# Antibody substitutions against FlgN

The target is flagellar biosynthesis protein FlgN from Craterilacuibacter.

Target sequence: MMNAAVLKQLMAGIQADRSAYAELEHLLEAQLGAIVHCDASRLASLAESILQLSATLDGSRCERERLLLEALGVSRLTSIEQVFMRLPADIATRCRAHWEALCSKVQHCQSLNTRNGRLMSEQHGLLTRVMFGDEDVYVSA

Starting antibody Fv, numbered sequentially along each chain: VH: QVQLQETGGGLVQPGASMKLSCKASGFSVSTFGIYWVRQRPGQGLEWVAWISGYSGNADYNDKVKGRATITRDTSSNTAYLQMSSLTSEDTAVYYCARNNFEEEYWGQGTTVTVSS VL: DIVLTQTPLTLPVSPGQRATISCRASQSDGPFNIVGYQWYQQKPGQPPKLLVYWTDKLASGVPARFSGSGSGTDFTLTIHPVEPEDFATYFCQQDDEDDITFGGGTKLEIK

Predicted structure:
């Protein structure tokens, strides 16, 4: 009876999350710049912003899961596809397109975060070698 | 087995208030939303209100907005519809229902008669 | 306001024949352009029963002799073959993103 209203809530949440992940992309690219320039103050402020946005995105994910459980009448969800396959073909196509765009943004942010983490680790390891040499050599002695 | 049972109907004077109950069994009102739909004598169906299972958020038909309140009590597994300033246009059989996309369950209805 | 217009108001048929009930809906204008269309059966003294959701999907436990179809804002419910237990009143229903509206009903009667 209220089927379109539930989908409206789901789609609005997905759209909001797409926008939030686009903002996270920008923060992660700014983080790369701060890493390259060794800007510790900017790194600290970006870390706080990234953490705050990540907490917001986790809350949005939890809300989406509650809507899906209510819509399907189940106690646990294995895939959002369970919702899409119950929809008319044209509506399912539109919903899947939005969902896939969100997933693409999430995957891209994951890649950026991994790259930035590796660069920070590599930069730290290089500086340690320049100033003190190979840590294993000095520690084992 | 899923069942819904409405109570609280009867004869009410114009301008008075009413409170209808929807007792649910076989599912939790904290998991599934509850709808109220009414049917005037010899007329079609009209949606009245809805309350979400998880969020507890409510929505109302514009015709009753401002004088209707839908609530739930998870400990008694019961949803409630409270309406004030009743008129003869509120005379109807009131049904509560639960749905998820492919399934709907309805109560048997409770009759409210508003007359002077 | 959204209006659902059902035709005919009364449909006499004999058991074994085909019954076709039509519903015309107002255009919906939600931000996601999502609209649901349902069909309900109601017998005297009983609550409504969902038959079809999302235009053409049969609800759980509904016999295959019921089918829904539609395009744009024009929808039909078809019963073939009509069985004695199918004589009842049928309602279409539109569920847009913000509102729920029912049609006026069609009484399926024995001919």
């Amino acid at each position: 009876m209220m089927n379109a209203a539930v989908l409206k809530q789901l789609m609005a949440g997905i759209q909001a999350d797409r926008s939030a992940y686009a903002e996270l992309e920008h923060l992660l690219e700014a983080q790369l710049g701060a890493i390259v320039h060794c800007d510790a103050s900017r790194l600290a402020s970006l870390a706080e912003s990234i953490l705050q946005l990540s907490a917001t995105l986790d809350g949005s994910r939890c809300e989406r899961e509650r809507l899906l459980l209510e819509a399907l009448g189940v106690s646990r969800l294995t895939s959002i596809e369970q919702v899409f396959m119950r929809l008319p073909a044209d509506i399912a196509t539109r919903c899947r397109a939005h969902w896939e765009a969100l997933c693409s943004k999430v995957q891209h942010c994951q890649s950026l975060n991994t790259r930035n983490g590796r660069l920070m680790s590599e930069q730290h390891g290089l500086l340690t070698r320049v100033m003190f040499g190979d840590e294993d050599v000095y520690v084992s002695a | 087995q899923v069942q819904l049972q409405e109570t609280g109907g009867g004869l009410v004077q114009p301008g008075a208030s009413m409170k209808l109950s929807c007792k649910a069994s076989g599912f939790s009102v904290s998991t599934f939303g509850i709808y109220w739909v009414r049917q005037r004598p010899g007329q079609g169906l009209e949606w009245v209100a809805w309350i979400s299972g998880y969020s507890g958020n409510a929505d109302y038909n514009d015709k009753v907005k401002g004088r209707a309140t839908i609530t739930r009590d998870t400990s008694s597994n019961t949803a409630y519809l409270q309406m004030s300033s009743l008129t003869s246009e509120d005379t109807a059989v009131y049904y509560c229902a639960r749905n998820n996309f492919e399934e709907e369950y309805w109560g048997q209805g409770t009759t409210v008669t508003v007359s002077s | 306001d959204i209006v659902l217009t059902q035709t005919p108001l009364t449909l006499p048929v004999s058991p074994g024949q085909r019954a076709t009930i039509s519903c015309r809906a107002s255009q919906s204008d939600g931000p996601f352009n999502i609209v649901g269309y349902q069909w309900y059966q109601q017998k005297p003294g009983q609550p409504p029963k969902l038959l079809v959701y999302w235009t053409d999907k049969l609800a759980s436990g509904v016999p295959a002799r019921f089918s829904g179809s539609g395009s744009g804002t024009d929808f039909t419910l078809t019963i073939h073959p009509v069985e004695p237990e199918d004589f009842a009143t049928y309602f279409c229903q539109q569920d847009d993103e913000d509102d729920i509206t029912f049609g006026g009903g069609t009484k399926l009667e024995i001919k």

All structures and binding outcomes here are computed rather than measured.

## Design 1

Problem: Heavy-chain Gly33 makes a backbone hydrogen bond to target Glu70. Light-chain Asp95 lies against target Met1 through Ala4, hydrogen-bonding to their backbone at Asn3 and Ala4. Can G33V with D95N be regarded as beneficial for predicted binding?

Solution: No, the pair is highly detrimental. No reliable complex emerges. Valine may crowd target Glu70, or neutral asparagine may suit the target's N-terminus poorly.

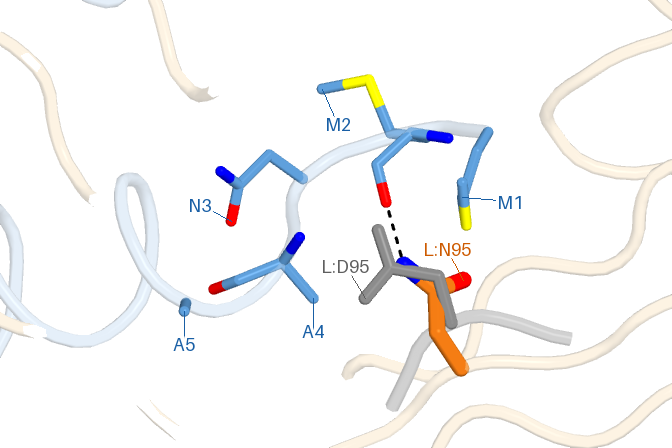
Light-chain D95N beside target Met1 through Ala5, with the old side chain gray, the new orange and target residues blue. Dashes in these pictures mark polar contacts in a single prediction; only those that persist from model to model count as bonds in the text.

## Design 2

Problem: Light-chain Phe32 rests on target Lys8, Met11, Ala12 and Gln15, and light-chain Asn33 makes a backbone hydrogen bond to target Arg94. Do F32S and N33E reduce the predicted hold?

Solution: Yes, the modelled hold is reduced. Ser32 makes no lasting contact, and Glu33 only grazes target Lys8 and Arg94. Losing the aromatic cover on this helix probably contributes.

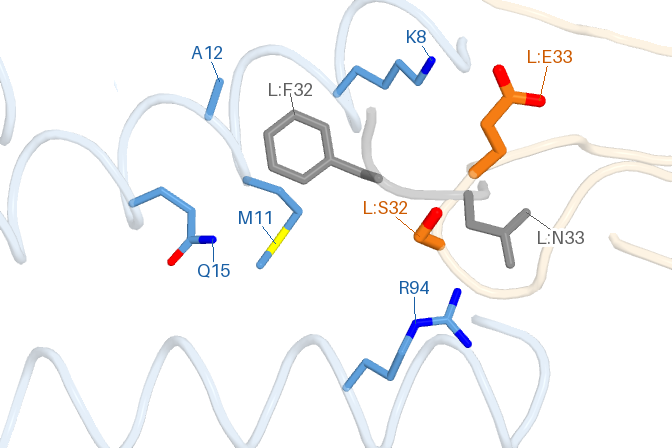
Light-chain F32S and N33E with target Lys8, Met11, Ala12, Gln15 and Arg94.

## Design 3

Problem: Light-chain Asp98 forms a salt bridge with target Lys8. Is the D98E variant predicted to bind less well than the running best?

Solution: No, comparable binding is predicted, and Asp98 stays. Glutamate keeps the bridge, the flexible lysine presumably accommodating its extra length.

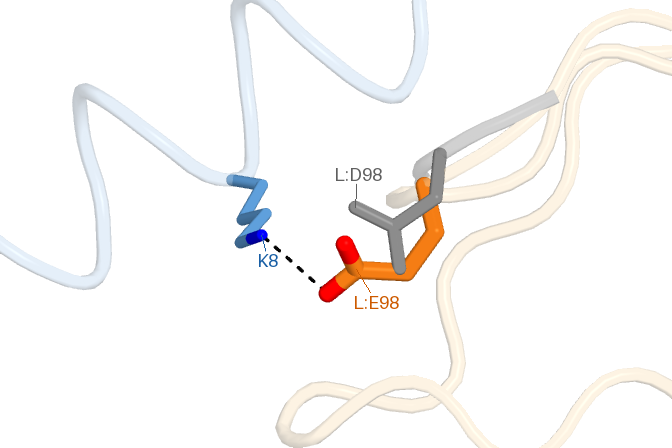
Light-chain D98E with target Lys8.

## Design 4

Problem: Heavy-chain Asp59 has no stable target contact, while light-chain Tyr53 brushes target Asn3 and Arg86. Do D59S and Y53F improve predicted binding?

Solution: No, they make it worse. Neither new residue engages the target steadily, and light-chain Asp98 loses its bridge to target Lys8. The local contacts do not explain why.

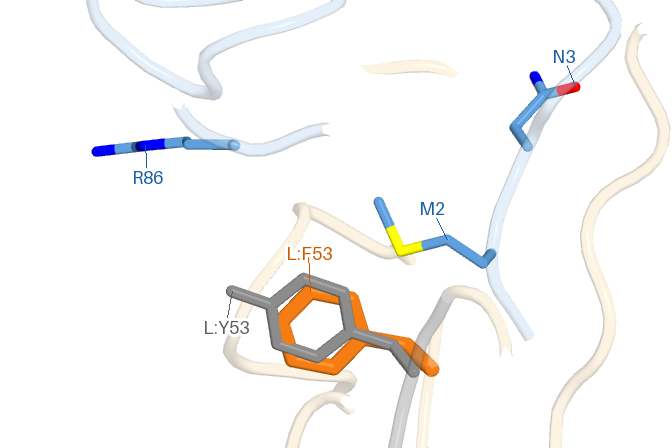
Light-chain Y53F with target Met2, Asn3 and Arg86.

## Design 5

Problem: Heavy-chain Tyr54 leans on target Arg66 and makes a backbone hydrogen bond to it; heavy-chain Asn57 has no consistent target partner. Is predicted binding better after Y54G and N57H, or not?

Solution: Better, yes, and this replaces the starting design as the running best. The Gly54 backbone bonds to target Arg66 and Glu70. His57 meets target Gln9, while heavy-chain Ser55 gains a hydrogen bond to that glutamine and contact with target Glu63. Glycine may let the loop settle closer.

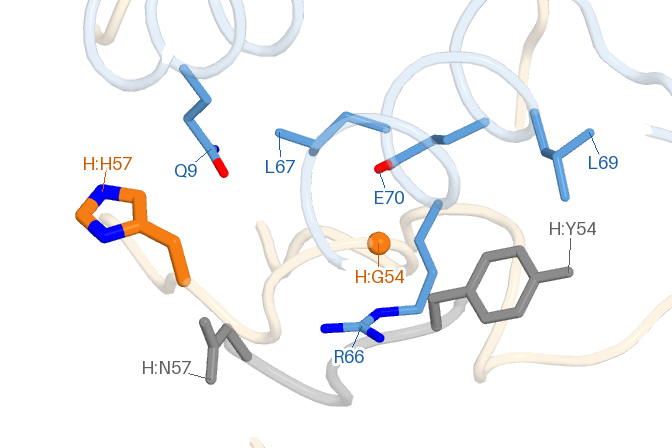
Heavy-chain Y54G and N57H with target Gln9, Arg66 and Glu70.

## Design 6

Problem: Light-chain Asp29 has no lasting target contact. Light-chain Asp95 touches target Met2 and Ala4 and bonds to the backbone of Asn3 and Ala4. Will D29L and D95E let the modelled binder engage more strongly?

Solution: No, less strongly. Leu29 remains unengaged, Glu95 adds a bond to the target Met2 backbone, and heavy-chain Phe101 loses contact with target Leu72. The added bond is evidently not enough, and either substitution could be responsible.

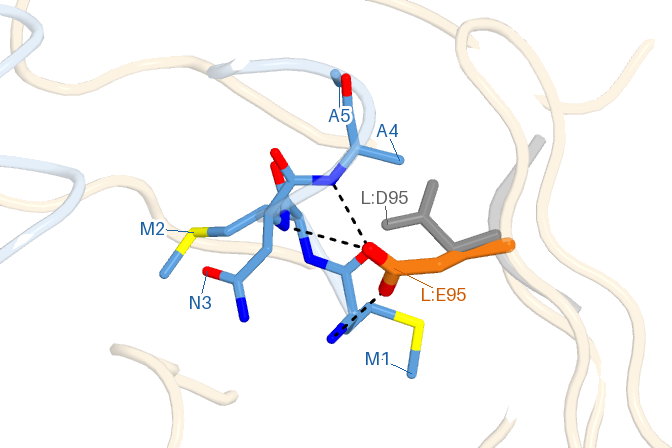
Light-chain D95E with target Met1 through Ala5.

## Design 7

Problem: Heavy-chain Gly53 bonds through its backbone to target Glu70, heavy-chain Glu102 salt-bridges target Arg86, and light-chain Glu97 lies against target Lys8. Can G53P, E102T and E97S together be regarded as beneficial for predicted binding?

Solution: No, they are strongly detrimental. The binder cannot be placed with confidence. Proline lacks a backbone amide hydrogen, and the other substitutions remove negative charge near basic target residues; any of these could matter.

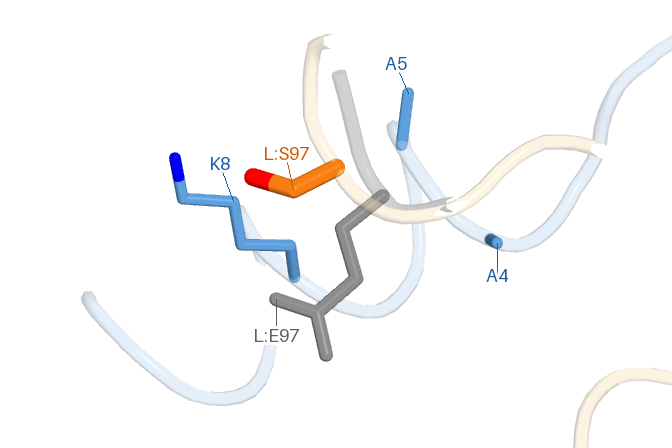
Light-chain E97S, overlaid on the earlier design's pose, with target Ala4, Ala5 and Lys8.

## Design 8

Problem: Light-chain Asp95 hydrogen-bonds to the backbone of target Asn3 and Ala4. Does D95V reduce the predicted hold?

Solution: Yes, it is reduced. Val95 touches only target Ala4, and heavy-chain Glu102 loses its bridge to target Arg86. The exposed amides at the start of a helix probably need a hydrogen-bond acceptor, which valine's side chain cannot supply.

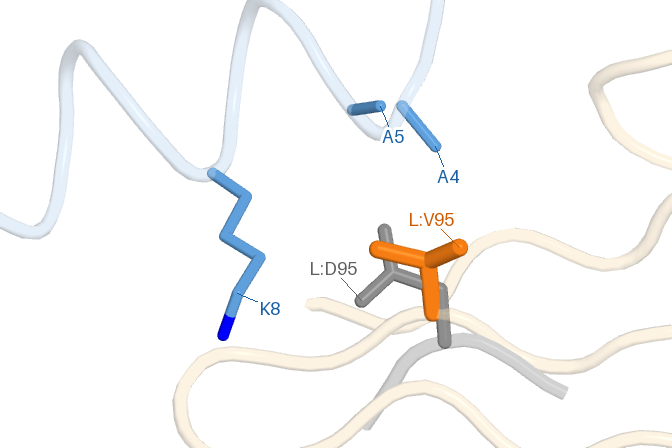
Light-chain D95V, with the old binder overlaid on the new pose, beside target Ala4, Ala5 and Lys8.

## Design 9

Problem: Heavy-chain Phe32 covers target Gly73, and light-chain Gln38 just reaches target Met1. Is weaker binding expected with F32L and Q38V?

Solution: Yes, far weaker binding is expected. With no dependable bound structure, the cause is uncertain. Leucine may cover glycine less well than a flat ring, or valine may disturb the pocket around target Met1.

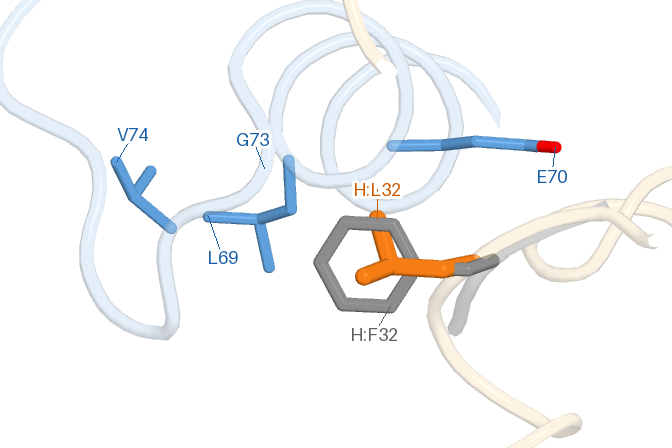
Heavy-chain F32L with target Leu69, Glu70, Gly73 and Val74.

## Design 10

Problem: Light-chain Glu97 rests against target Lys8. Does E97V improve predicted binding?

Solution: No, it makes it much worse. This substitution alone leaves no convincing complex. The old contact hardly explains so large a loss, though removing charge near the lysine or straining the loop with a branched residue might.

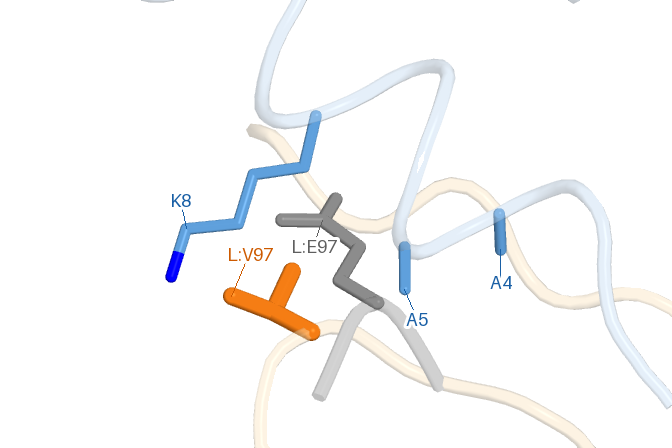
Light-chain E97V, overlaid on the earlier design's pose, with target Ala4, Ala5 and Lys8.

## Design 11

Problem: Heavy-chain Glu104 touches target Met1 and bonds to its backbone, while light-chain Asp95 bonds to target Asn3 and Ala4. Is predicted binding better after E104D and D95E, or not?

Solution: It is worse. Glu95 keeps the backbone bonds, but Asp104 loses steady contact with the target. Aspartate is probably too short to reach target Met1, although its effect is not isolated.

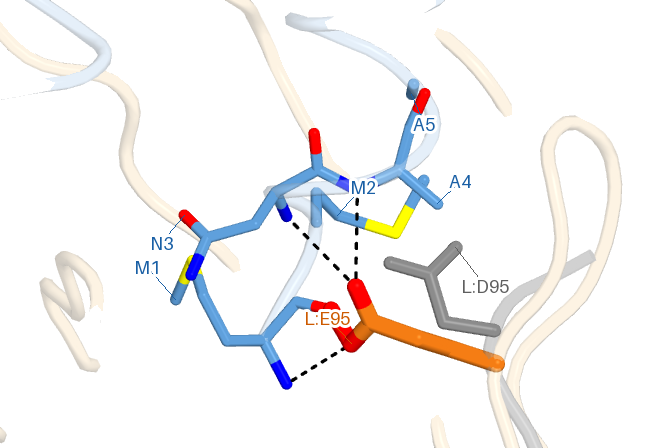
Light-chain D95E with target Met1 through Ala5.

## Design 12

Problem: Heavy-chain Asn100 touches target Gly73, light-chain Asp95 bonds to target Asn3 and Ala4, and light-chain Ile100 touches target Met1. Will heavy-chain N100T with light-chain D95E and I100V let the modelled binder engage more strongly?

Solution: Yes, more strongly, and all three enter the running best. Thr100 meets target Leu72 and Gly73, Val100 meets target Met1 and Met2, and Glu95 bonds to the target backbone from Met2 through Ala4. Heavy-chain Phe101 gains a backbone-to-backbone bond with target Ala71. Since D95E also appears in two losing designs, its value may depend on its partners; the smaller valine perhaps makes room for it.

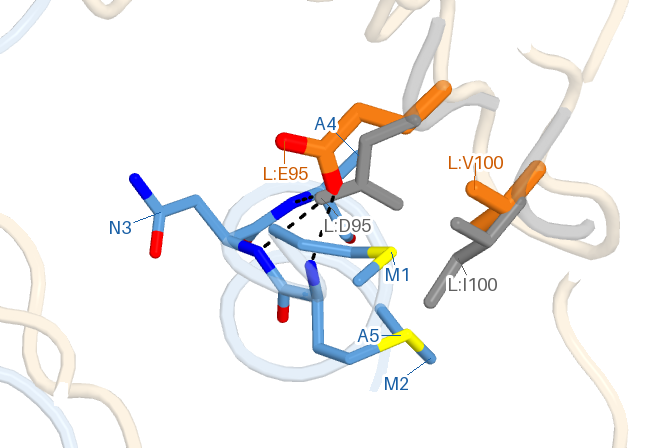
Light-chain D95E and I100V with target Met1 through Ala5.

## Design 13

Problem: Heavy-chain Ser55 hydrogen-bonds to target Gln9 and touches Glu63; light-chain Val100 contacts target Met1 and Met2. Can S55T with V100A be regarded as beneficial for predicted binding?

Solution: No, the pair is inconsequential and is not kept. Thr55 retains the bond and adds packing against target Gln9 and Leu67, while Ala100 loses target Met2. Gain and loss may cancel.

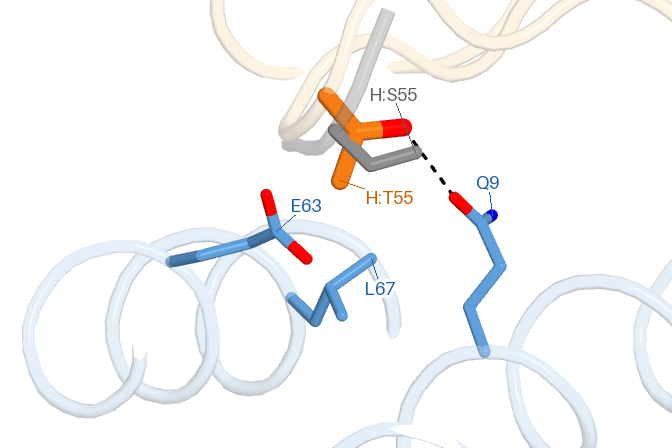
Heavy-chain S55T with target Gln9, Glu63 and Leu67.

## Design 14

Problem: Heavy-chain His57 sits against target Gln9. Does H57N, restoring the starting residue, reduce the predicted hold?

Solution: No, the modelled hold becomes firmer, giving a new running best. Asn57 hydrogen-bonds to target Gln9, a pairing that suits two amides. It lacks this bond in the starting design, so the retained substitutions, perhaps nearby Y54G, seem to bring it within reach.

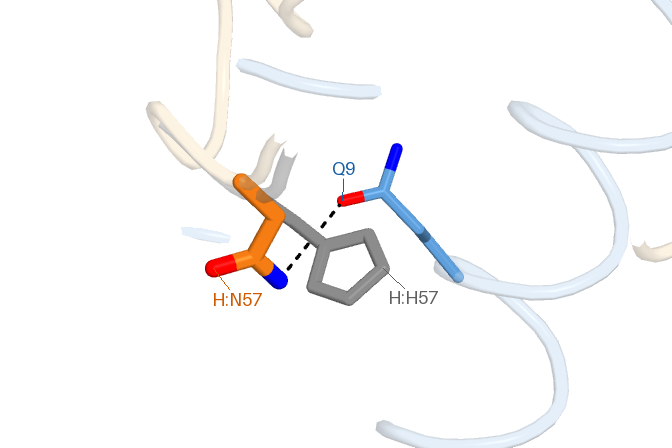
Heavy-chain H57N with target Gln9.

## Design 15

Problem: Heavy-chain Phe32 touches target Glu70 and Gly73. Heavy-chain Phe101 nestles among target Asn3, Val6, Ala71, Val83 and Leu87, and heavy-chain Glu102 salt-bridges target Arg86. Is weaker binding predicted with F32Y, F101L and E102D?

Solution: Yes, weaker binding is predicted. Tyr32 bonds to the target Gly73 backbone and Asp102 keeps the bridge. Leu101 gains target Leu7 and Arg86 but loses Asn3, Val6 and Leu87. Poorer filling of this largely hydrophobic pocket is one plausible cause.

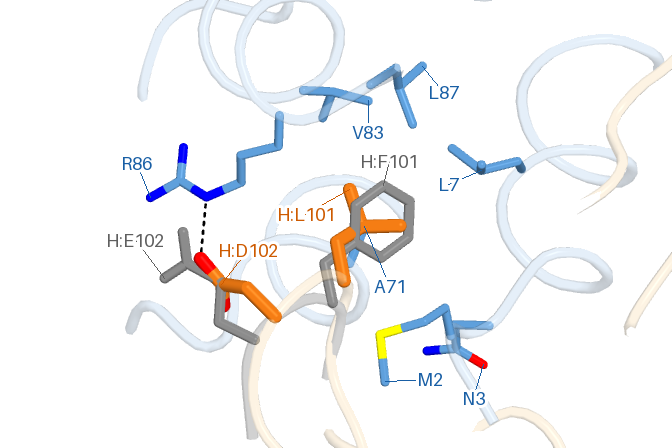
Heavy-chain F101L and E102D with target Asn3, Leu7, Ala71, Val83, Arg86 and Leu87.

## Design 16

Problem: Heavy-chain Gly53 makes a backbone bond to target Glu70, and light-chain Trp54 spans target Asn3, Leu87, Pro88 and Ile91. Do G53Y and W54H improve predicted binding?

Solution: No, they make it worse. Tyr53 trades that bond for contact with target Arg66, and heavy-chain Ser52 and Gly54 lose bonds to target Gln9 and Arg66, respectively. His54 bonds to target Asn3 and the Arg86 backbone but leaves Leu87 and Ile91. Loop crowding and lost hydrophobic cover could both contribute.

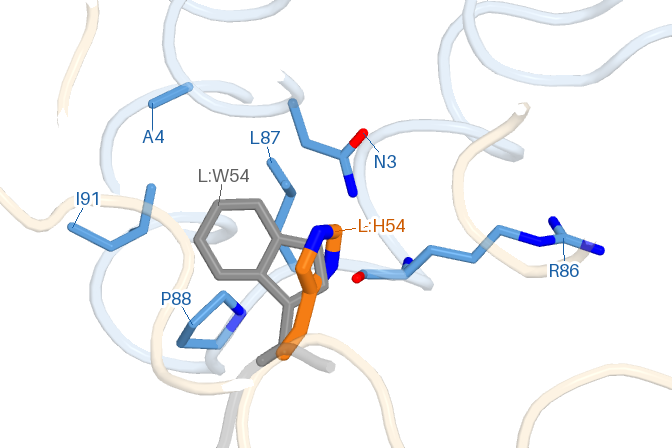
Light-chain W54H with target Asn3, Arg86, Leu87, Pro88 and Ile91.

## What the predictions favor

The overall best is design 14: VH: QVQLQETGGGLVQPGASMKLSCKASGFSVSTFGIYWVRQRPGQGLEWVAWISGGSGNADYNDKVKGRATITRDTSSNTAYLQMSSLTSEDTAVYYCARNTFEEEYWGQGTTVTVSS VL: DIVLTQTPLTLPVSPGQRATISCRASQSDGPFNIVGYQWYQQKPGQPPKLLVYWTDKLASGVPARFSGSGSGTDFTLTIHPVEPEDFATYFCQQEDEDDVTFGGGTKLEIK

It carries heavy-chain Y54G and N100T with light-chain D95E and I100V, and is predicted to bind far better than the starting design, through a confidently modelled interface.

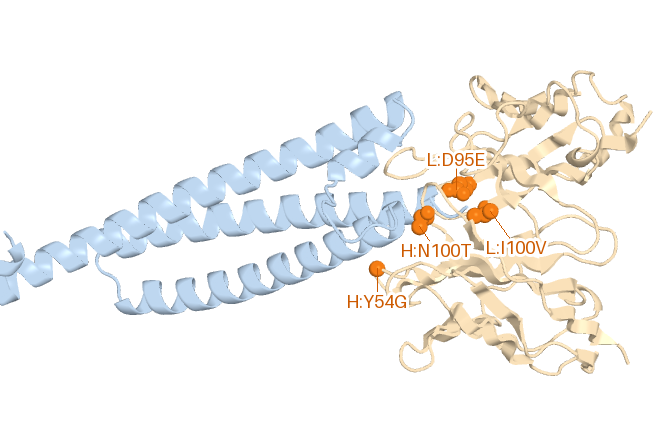
The final complex, with the target pale blue, the binder pale orange and side chains that differ from the start as orange spheres.

At the target's N-terminus, the predictions favor acids that reach the backbone, at light-chain 95 and heavy-chain 104, and nonpolar packing around target Met1 and Met2. Light-chain Glu95 features in a gain only alongside light-chain Val100 and heavy-chain Thr100. Near target Lys8 they favor light-chain Glu97 and either acid at light-chain 98, while heavy-chain Glu102 pairs with target Arg86.

Facing target Gln9, Arg66 and Glu70, they favor glycines at heavy-chain 33, 53 and 54, with small hydrogen-bonding side chains at 55 and 57. Large aromatics suit heavy-chain 32 and 101 and light-chain 32 and 54. Most of these preferences rest on combined substitutions.

The clearest thing to avoid is valine at light-chain 95 or 97, as each alone weakens predicted binding. Designs that enlarge the glycines at heavy-chain 33 or 53, or shrink those aromatics, also fare poorly in the predictions.